Side-chain requirements of a minibinder for a helix-turn-helix regulator

The target is a helix-turn-helix transcriptional regulator from Eubacteriales, or possibly one domain of it. Its site combines a largely hydrophobic helical face (Leu89, Ile92, Leu93, Ile96, Leu100, Trp103), the loop from Pro76 to Leu81, the N-terminus, and a patch around Leu47 and Glu48. The 84-residue binder meets it mainly with two helices.

Target sequence: MDYVDLGRRIRKQRTQRGWTQEALAERVNVSTSFVGHVERGTRKASLETLVSIANVLDVSLDYLLSGSMNSSVIGPMPRGLSTQQRTALKEILTTIQDNLSEWEKDEP

Starting binder sequence: SNEEEEEEEFISIKDFLEILKEIYDFLKKMLKKSKKISKKRKKQIRKAIRRVKILLRDLKADLKKQGYSPESIKLVEELIREVQ

Backbone model:
Amino acid sequence: MDYVDLGRRIRKQRTQRGWTQEALAERVNVSTSFVGHVERGTRKASLETLVSIANVLDVSLDYLLSGSMNSSVIGPMPRGLSTQQRTALKEILTTIQDNLSEWEKDEP
Amino acid sequence: SNEEEEEEEFISIKDFLEILKEIYDFLKKMLKKSKKISKKRKKQIRKAIRRVKILLRDLKADLKKQGYSPESIKLVEELIREVQ
């Protein structure tokens, strides 16, 4: 995973909303230090935390991870994923994001 | 050299497989909460799990076709066995 690109996308979306790192951290329920590390690419966030960040920033998980998947050297392959493979991965990520959100809504 | 290219190839594949492993584990965790999940959501989650398995098999085939190292292919095979 390209953690530097992931962190850059998070920072971009946070700053576009006028939020400090502290404001994002509070909304995601993590430390401000953790947000700083994630944005610089020096800490690996769990998938669950990335979904939380994506939801708070109102962006798709696919967007946040796209730097790891859309370059000419995407993931493990020099040519990147095929169109079918990329679409399948996007649908898998969308399923995770949608079901976590609905899980939280249904749980009360 | 070949060693440098194989090492870079191996690291890149390992990182991607870690992402797929995390995705798979998260989907299985969601499915384990089945008592609180509707039949519709269980079906969606199971479909996503099947898609991860298919993606792994396709990845293995692509790596073989592209002439990736046996070590890189072995990493994919190990994950395929783990998710069966």

All structures and outcomes here are computed, and binding was never measured. Every mutation is in the binder, and each design is built on and compared with the reference, the best design up to that point.

1. With Lys33 to Val and Gln44 to Glu, the design probably underperforms the starting binder in silico. In the reference, Lys33 rests against target Trp103, while Gln44 only grazes target Thr95 and Asn99. Valine may be too short to reach the tryptophan, but no reliable pose emerges to confirm this.

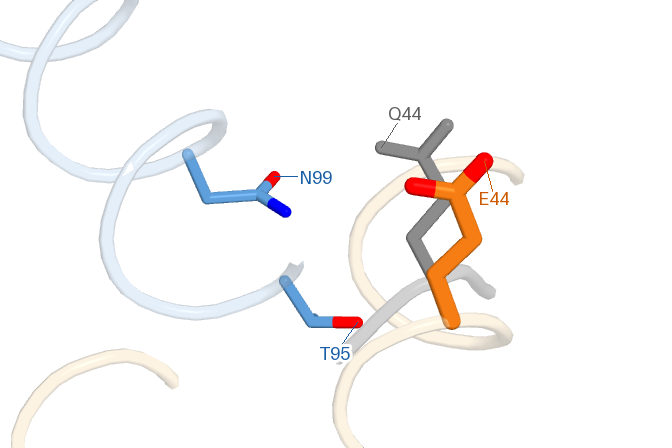
Gln44 to Glu near target Thr95 and Asn99, with the old side chain gray, the new one orange and target residues blue. The close-ups each come from a single predicted structure, whose polar contacts are dashed; only those that persist from model to model count as bonds in the text.

2. Phe26 to Leu and Gln66 to Gly are predicted to boost binding greatly, and this design becomes the reference. On the first helix, Leu26 keeps the phenylalanine's contacts with target Leu47, Glu48 and Ile96 but gives up Leu100. Gly66 sheds marginal contacts with the target loop. Binder Ile23 now reaches target Leu47, and binder Ala48 target Ile92, suggesting that less bulk lets the helices settle closer, though neither mutation is tested alone.

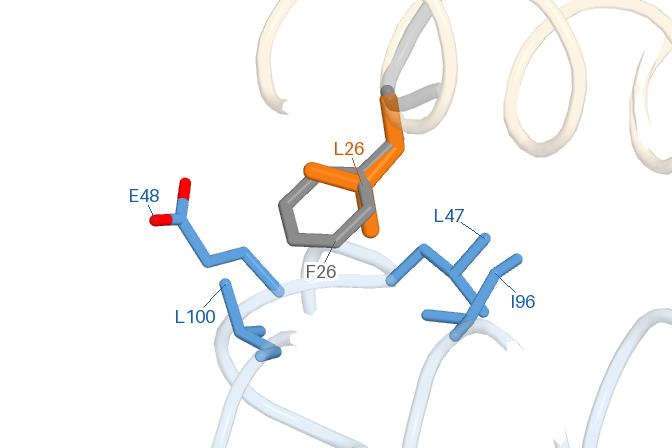
Phe26 to Leu among target Leu47, Glu48, Ile96 and Leu100.

3. Met30 to Tyr with Gln44 to His ranks far lower. Flexible Met30 lies against target Ile96, Asn99, Leu100 and Trp103, whereas tyrosine retains only the last two. Histidine loses the hydrogen bond that Gln44 now makes to target Asn99. The binder also shifts, perhaps because rigid rings fit poorly here.

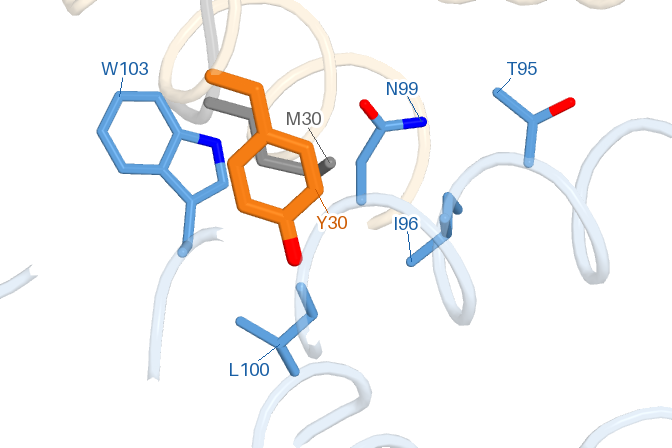
Met30 to Tyr beside target Ile96, Asn99, Leu100 and Trp103.

4. Glu22 to Lys, Lys29 to Met and Lys33 to Val are together strongly disfavored by the calculation, which cannot place the binder with confidence. The original residues pair with target Lys44, pair with target Glu48 and cover target Trp103, respectively. Losing both salt bridges while setting like charges side by side is a plausible cause.

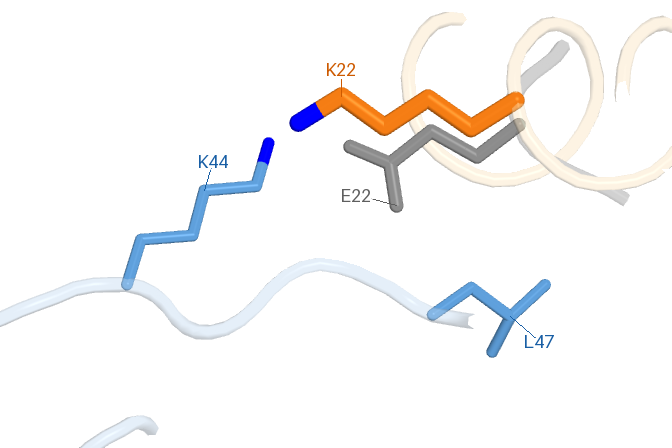
Glu22 to Lys, superposed on the reference pose, near target Lys44 and Leu47.

5. After Ile13 to Leu and Ile45 to Val, predicted binding is essentially unchanged, and the reference stands. Position 13 skims the target near Ile74, and position 45 near Thr95, both before and after. Such light contacts seem to tolerate an exchange of aliphatic side chains.

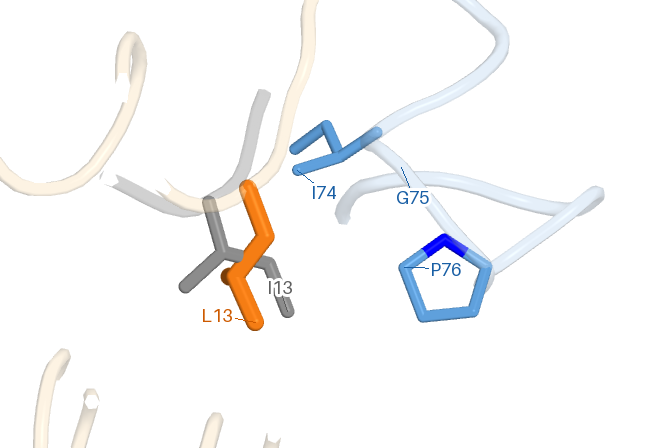
Ile13 to Leu alongside target Ile74, Gly75 and Pro76.

6. Lys29 to Ile, Val52 to Gly and Tyr68 to Met are predicted to diminish binding sharply. The reference uses these residues for the salt bridge to target Glu48, packing on target Ile92, and both packing and backbone hydrogen bonds at target Pro76 and Met77. Methionine lacks the hydroxyl, and glycine may also weaken the second helix, but the new pose is too uncertain to apportion blame.

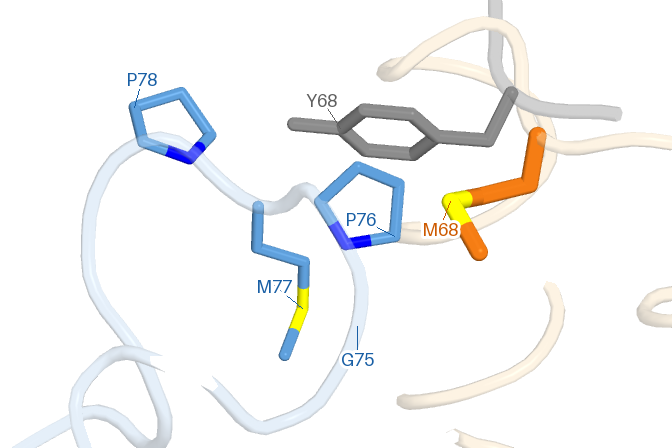
Tyr68 to Met, superposed on the reference pose, beside target Pro76, Met77 and Pro78.

7. The design carrying Ser12 to Gln, Arg46 to Lys and Asp58 to Ser outperforms the reference in silico and replaces it. On the second helix, Asp58 hardly reaches target Gln85, whereas Ser58 hydrogen-bonds to it. Position 12 loses its bond to the backbone of target Val73, and position 46 has no persistent contact either way. The new bond may explain the gain, although it is not isolated.

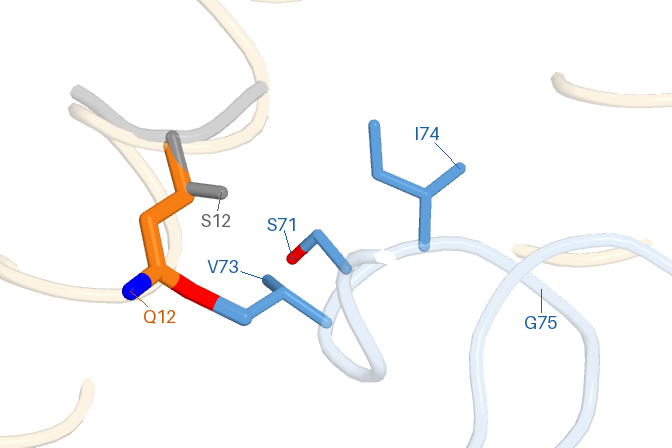
Ser12 to Gln near target Ser71, Val73 and Ile74.

8. With Phe16 to Lys, Glu22 to Ile and Asp62 to Lys, predicted binding is greatly reduced. No dependable pose remains. Phe16 had packed against target Leu81 and Leu89, an unwelcoming setting for a charge. The other mutations remove the partners of target Lys44 and Gln85, so all three may contribute.

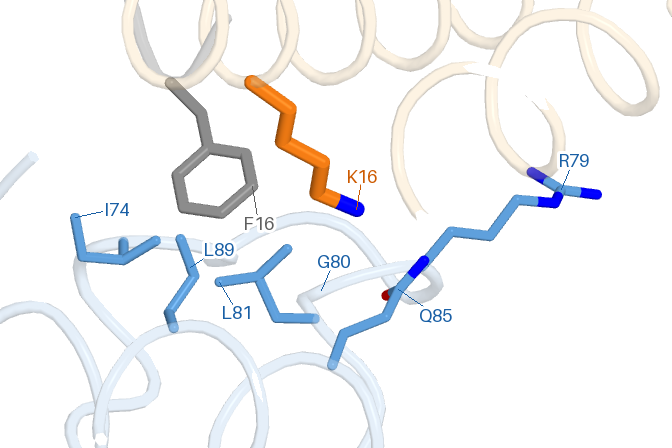
Phe16 to Lys near target Ile74, Leu81, Gln85 and Leu89.

9. Ile19 to Phe with Ser38 to Gln is favored by the calculation, and both mutations are carried into a new reference. Isoleucine touches target Met1, while the larger ring also reaches Leu65. Binder Glu22 gains packing and a backbone hydrogen bond at target Leu47, although binder Leu26 leaves target Ile96. Loop position 38 makes no lasting contact, so better hydrophobic filling at 19 is the likelier explanation.

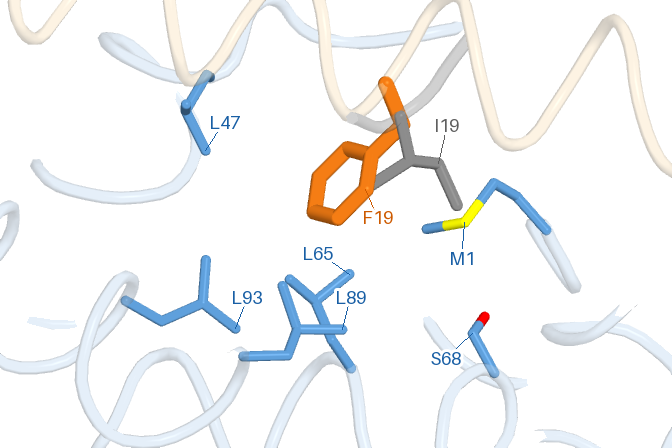
Ile19 to Phe among target Met1, Leu47, Leu65 and Leu93.

10. Combining Phe19 to Asn, Glu22 to Gln and Leu63 to Val gives a design that ranks far lower. Asn19 abandons target Met1 and Leu65 for Ile74, Gln22 loses the backbone bond to target Leu47, and the shorter Val63 no longer packs on target Pro76. Fresh contacts around target Pro78 and Arg79 apparently cannot compensate.

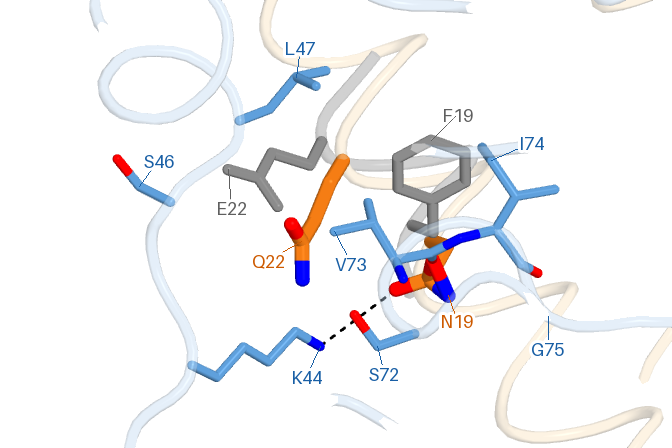
Phe19 to Asn and Glu22 to Gln near target Lys44, Leu47 and Ile74.

11. Leu27 to Phe, Arg41 to Tyr and Arg51 to His leave predicted binding about level, and none is kept. Phe27 extends from target Ile96 to Ile92, Thr95 and Trp103. Salt bridges to target Glu102 and Glu91 disappear, but Tyr41 hydrogen-bonds to the former and His51 still packs on the latter. Added packing may offset the lost charge pairs.

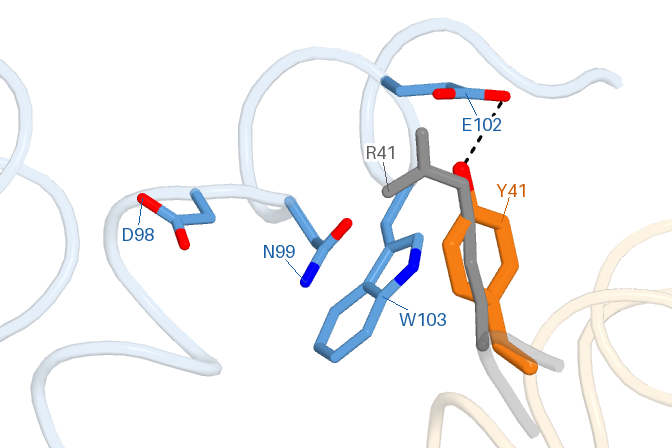
Arg41 to Tyr beside target Asn99, Glu102 and Trp103.

12. With Phe16 to Leu, Gln44 to Arg and Leu55 to Ala, the design underperforms by a wide margin in silico. Phe16 spans target Met1, Ile74, Leu81 and Leu89, but leucine holds none of them steadily. Ala55 likewise loses target Gln85. Arg44 trades the bond to target Asn99 for a salt bridge with Asp98, which seems a poor return for the missing packing.

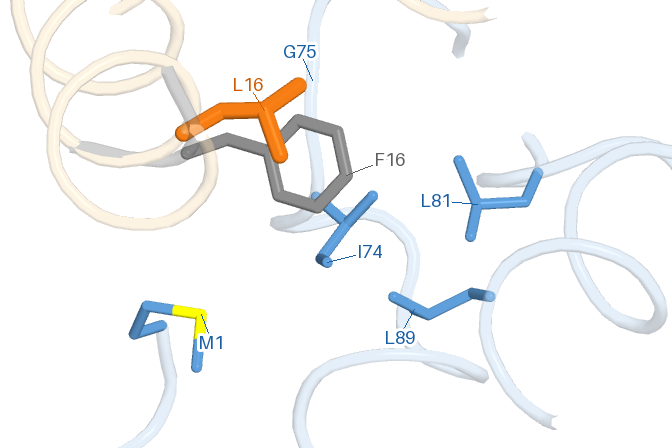
Phe16 to Leu among target Met1, Ile74, Leu81 and Leu89.

13. Ile13 to Val and Gln44 to Glu rank alongside the reference, which is retained. Valine loses touch with target Pro76, while glutamate preserves the hydrogen bond to target Asn99. This tolerance points toward Lys33 to Val as the problem in design 1, although the backgrounds differ.

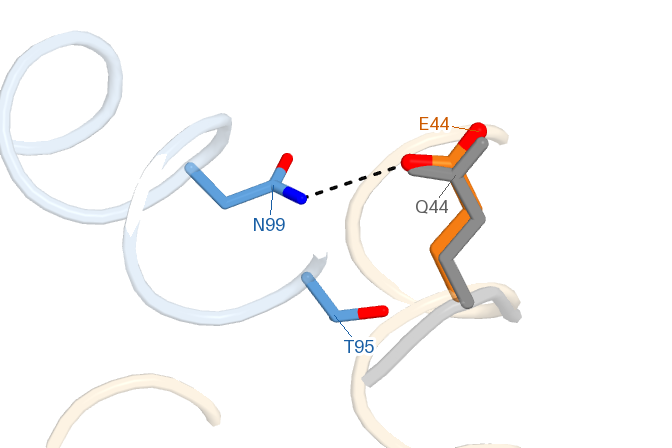
Gln44 to Glu beside target Thr95 and Asn99.

14. For Ile23 to Leu with Arg41 to Tyr, predicted binding is again about the same, so neither is adopted. Leu23 keeps target Leu47, Leu93 and Ile96 and adds Ile92. Tyr41 still packs on target Asn99 and Glu102 without the arginine's polar bonds, and binder Glu22 loses target Leu47. Gains and losses appear to balance.

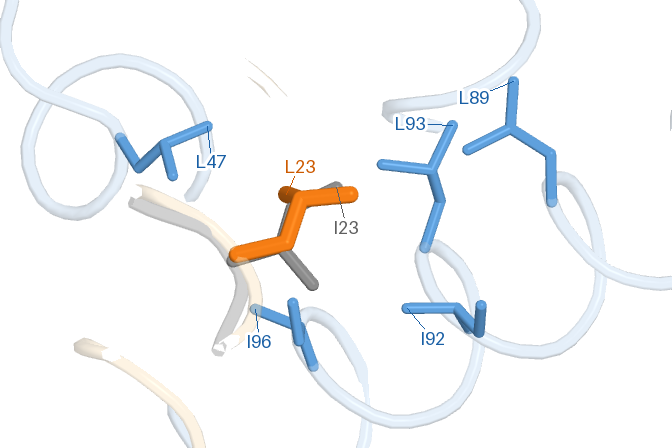
Ile23 to Leu among target Leu47, Ile92, Leu93 and Ile96.

15. Ile13 to Ala, Phe16 to Tyr and Glu22 to Lys are predicted to diminish binding severely. Ala13 loses target Pro76, Tyr16 exchanges target Met1 and Ile74 for Gln85, and Lys22 lets go of target Ser46 and Leu47. The binder moves, and its Phe19 leaves target Met1 and Leu65, suggesting that the first helix has lost its seating.

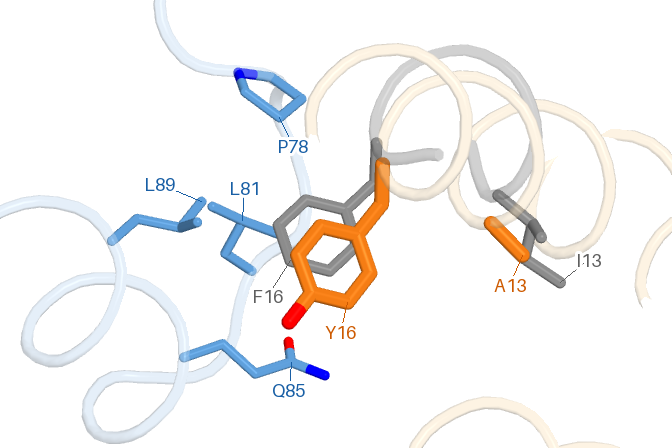
Phe16 to Tyr and Ile13 to Ala, with the reference binder superposed on the new pose, near target Pro78, Leu81, Gln85 and Leu89.

16. Asp15 to Ser and Lys36 to Pro make no appreciable difference in silico and are not kept. Serine maintains the backbone hydrogen bond to target Met1, but loses the packing there and the bond to Tyr3, which thus seem dispensable. Loop position 36 has no stable target contact with either residue.

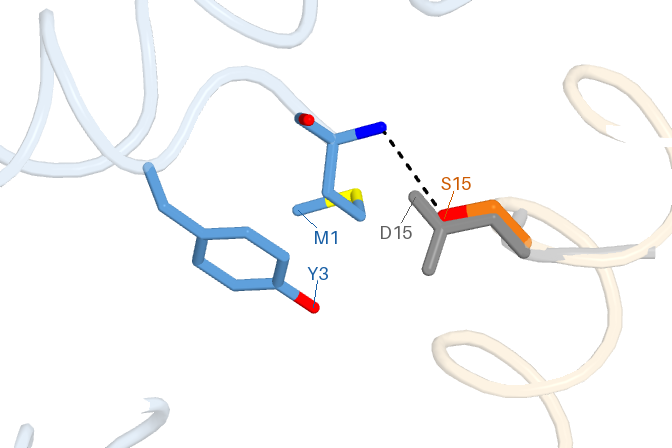
Asp15 to Ser beside target Met1 and Tyr3.

17. With Lys29 to Arg and Leu59 to Phe, the ranking scarcely moves and the reference stays. Arginine preserves the salt bridge with target Glu48, as expected of another long cation. Position 59 exchanges target Pro76 for Leu81, one nonpolar partner for another.

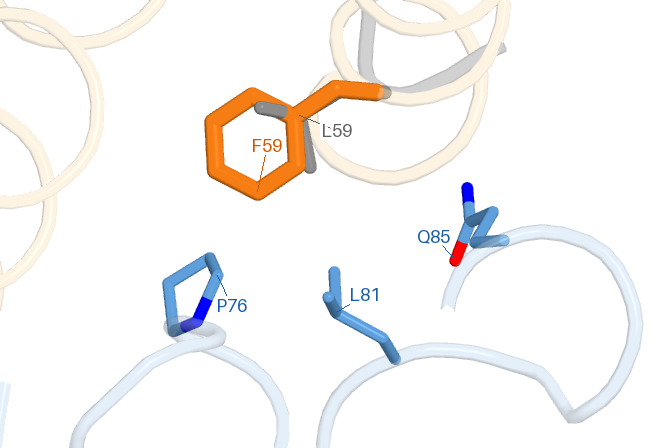
Leu59 to Phe near target Pro76, Leu81 and Gln85.

18. Phe16 to Tyr with Leu55 to Met ranks lower than the reference. Tyr16 leaves target Met1 and Leu89 for Gly75 and Pro76, perhaps because its hydroxyl suits the hydrophobic cluster poorly. Met55 moves from target Gln85 to Ala88, and binder Ser58 and Asp62 both lose their hydrogen bonds to that glutamine.

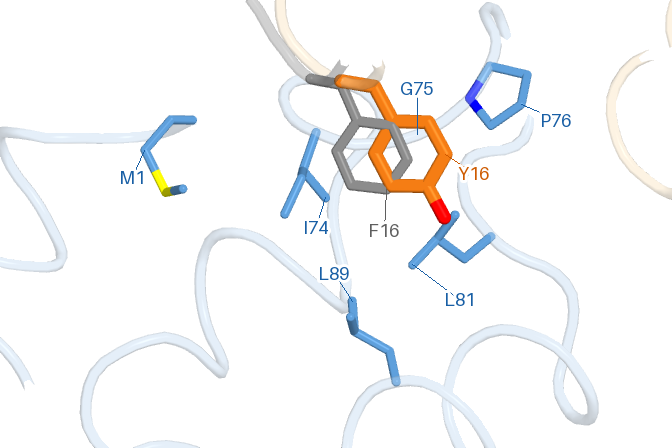
Phe16 to Tyr among target Met1, Ile74, Pro76, Leu81 and Leu89.

Design 9 is the best overall, ranking far above the start with a confidently predicted interface. It carries Ser12 to Gln, Ile19 to Phe, Phe26 to Leu, Ser38 to Gln, Arg46 to Lys, Asp58 to Ser and Gln66 to Gly.

Final binder sequence: SNEEEEEEEFIQIKDFLEFLKEIYDLLKKMLKKSKKIQKKRKKQIKKAIRRVKILLRSLKADLKKGGYSPESIKLVEELIREVQ

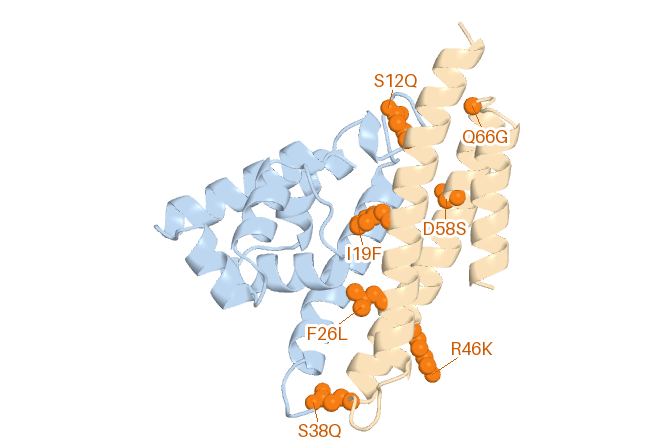
The final complex, with the target pale blue, the binder pale orange and side chains differing from the start as orange spheres.

The predictions favor a hydrophobic first helix: phenylalanines at binder positions 16 and 19 for the target's Met1, Leu65, Leu81 and Leu89, aliphatic residues at 23 and 26 against its Leu47, and flexible Met30 by its Leu100. Around these, they favor Glu22 at the backbone of target Leu47, a cation at 29 for target Glu48, Lys33 on target Trp103, and glutamine or glutamate at 44 for target Asn99. Further along, binder Val52 covers target Ile92; Leu55, Ser58 and Asp62 surround target Gln85; and Leu63 and Tyr68 hold the target loop at Pro76. Positions 13, 15, 27, 41, 51 and 59 allow some variation. Designs that replace Phe16 or Glu22, make position 19 polar, remove the charge at 29, or shrink 52, 55 or 63 are disfavored, though each such mutation is assessed only in combination with others.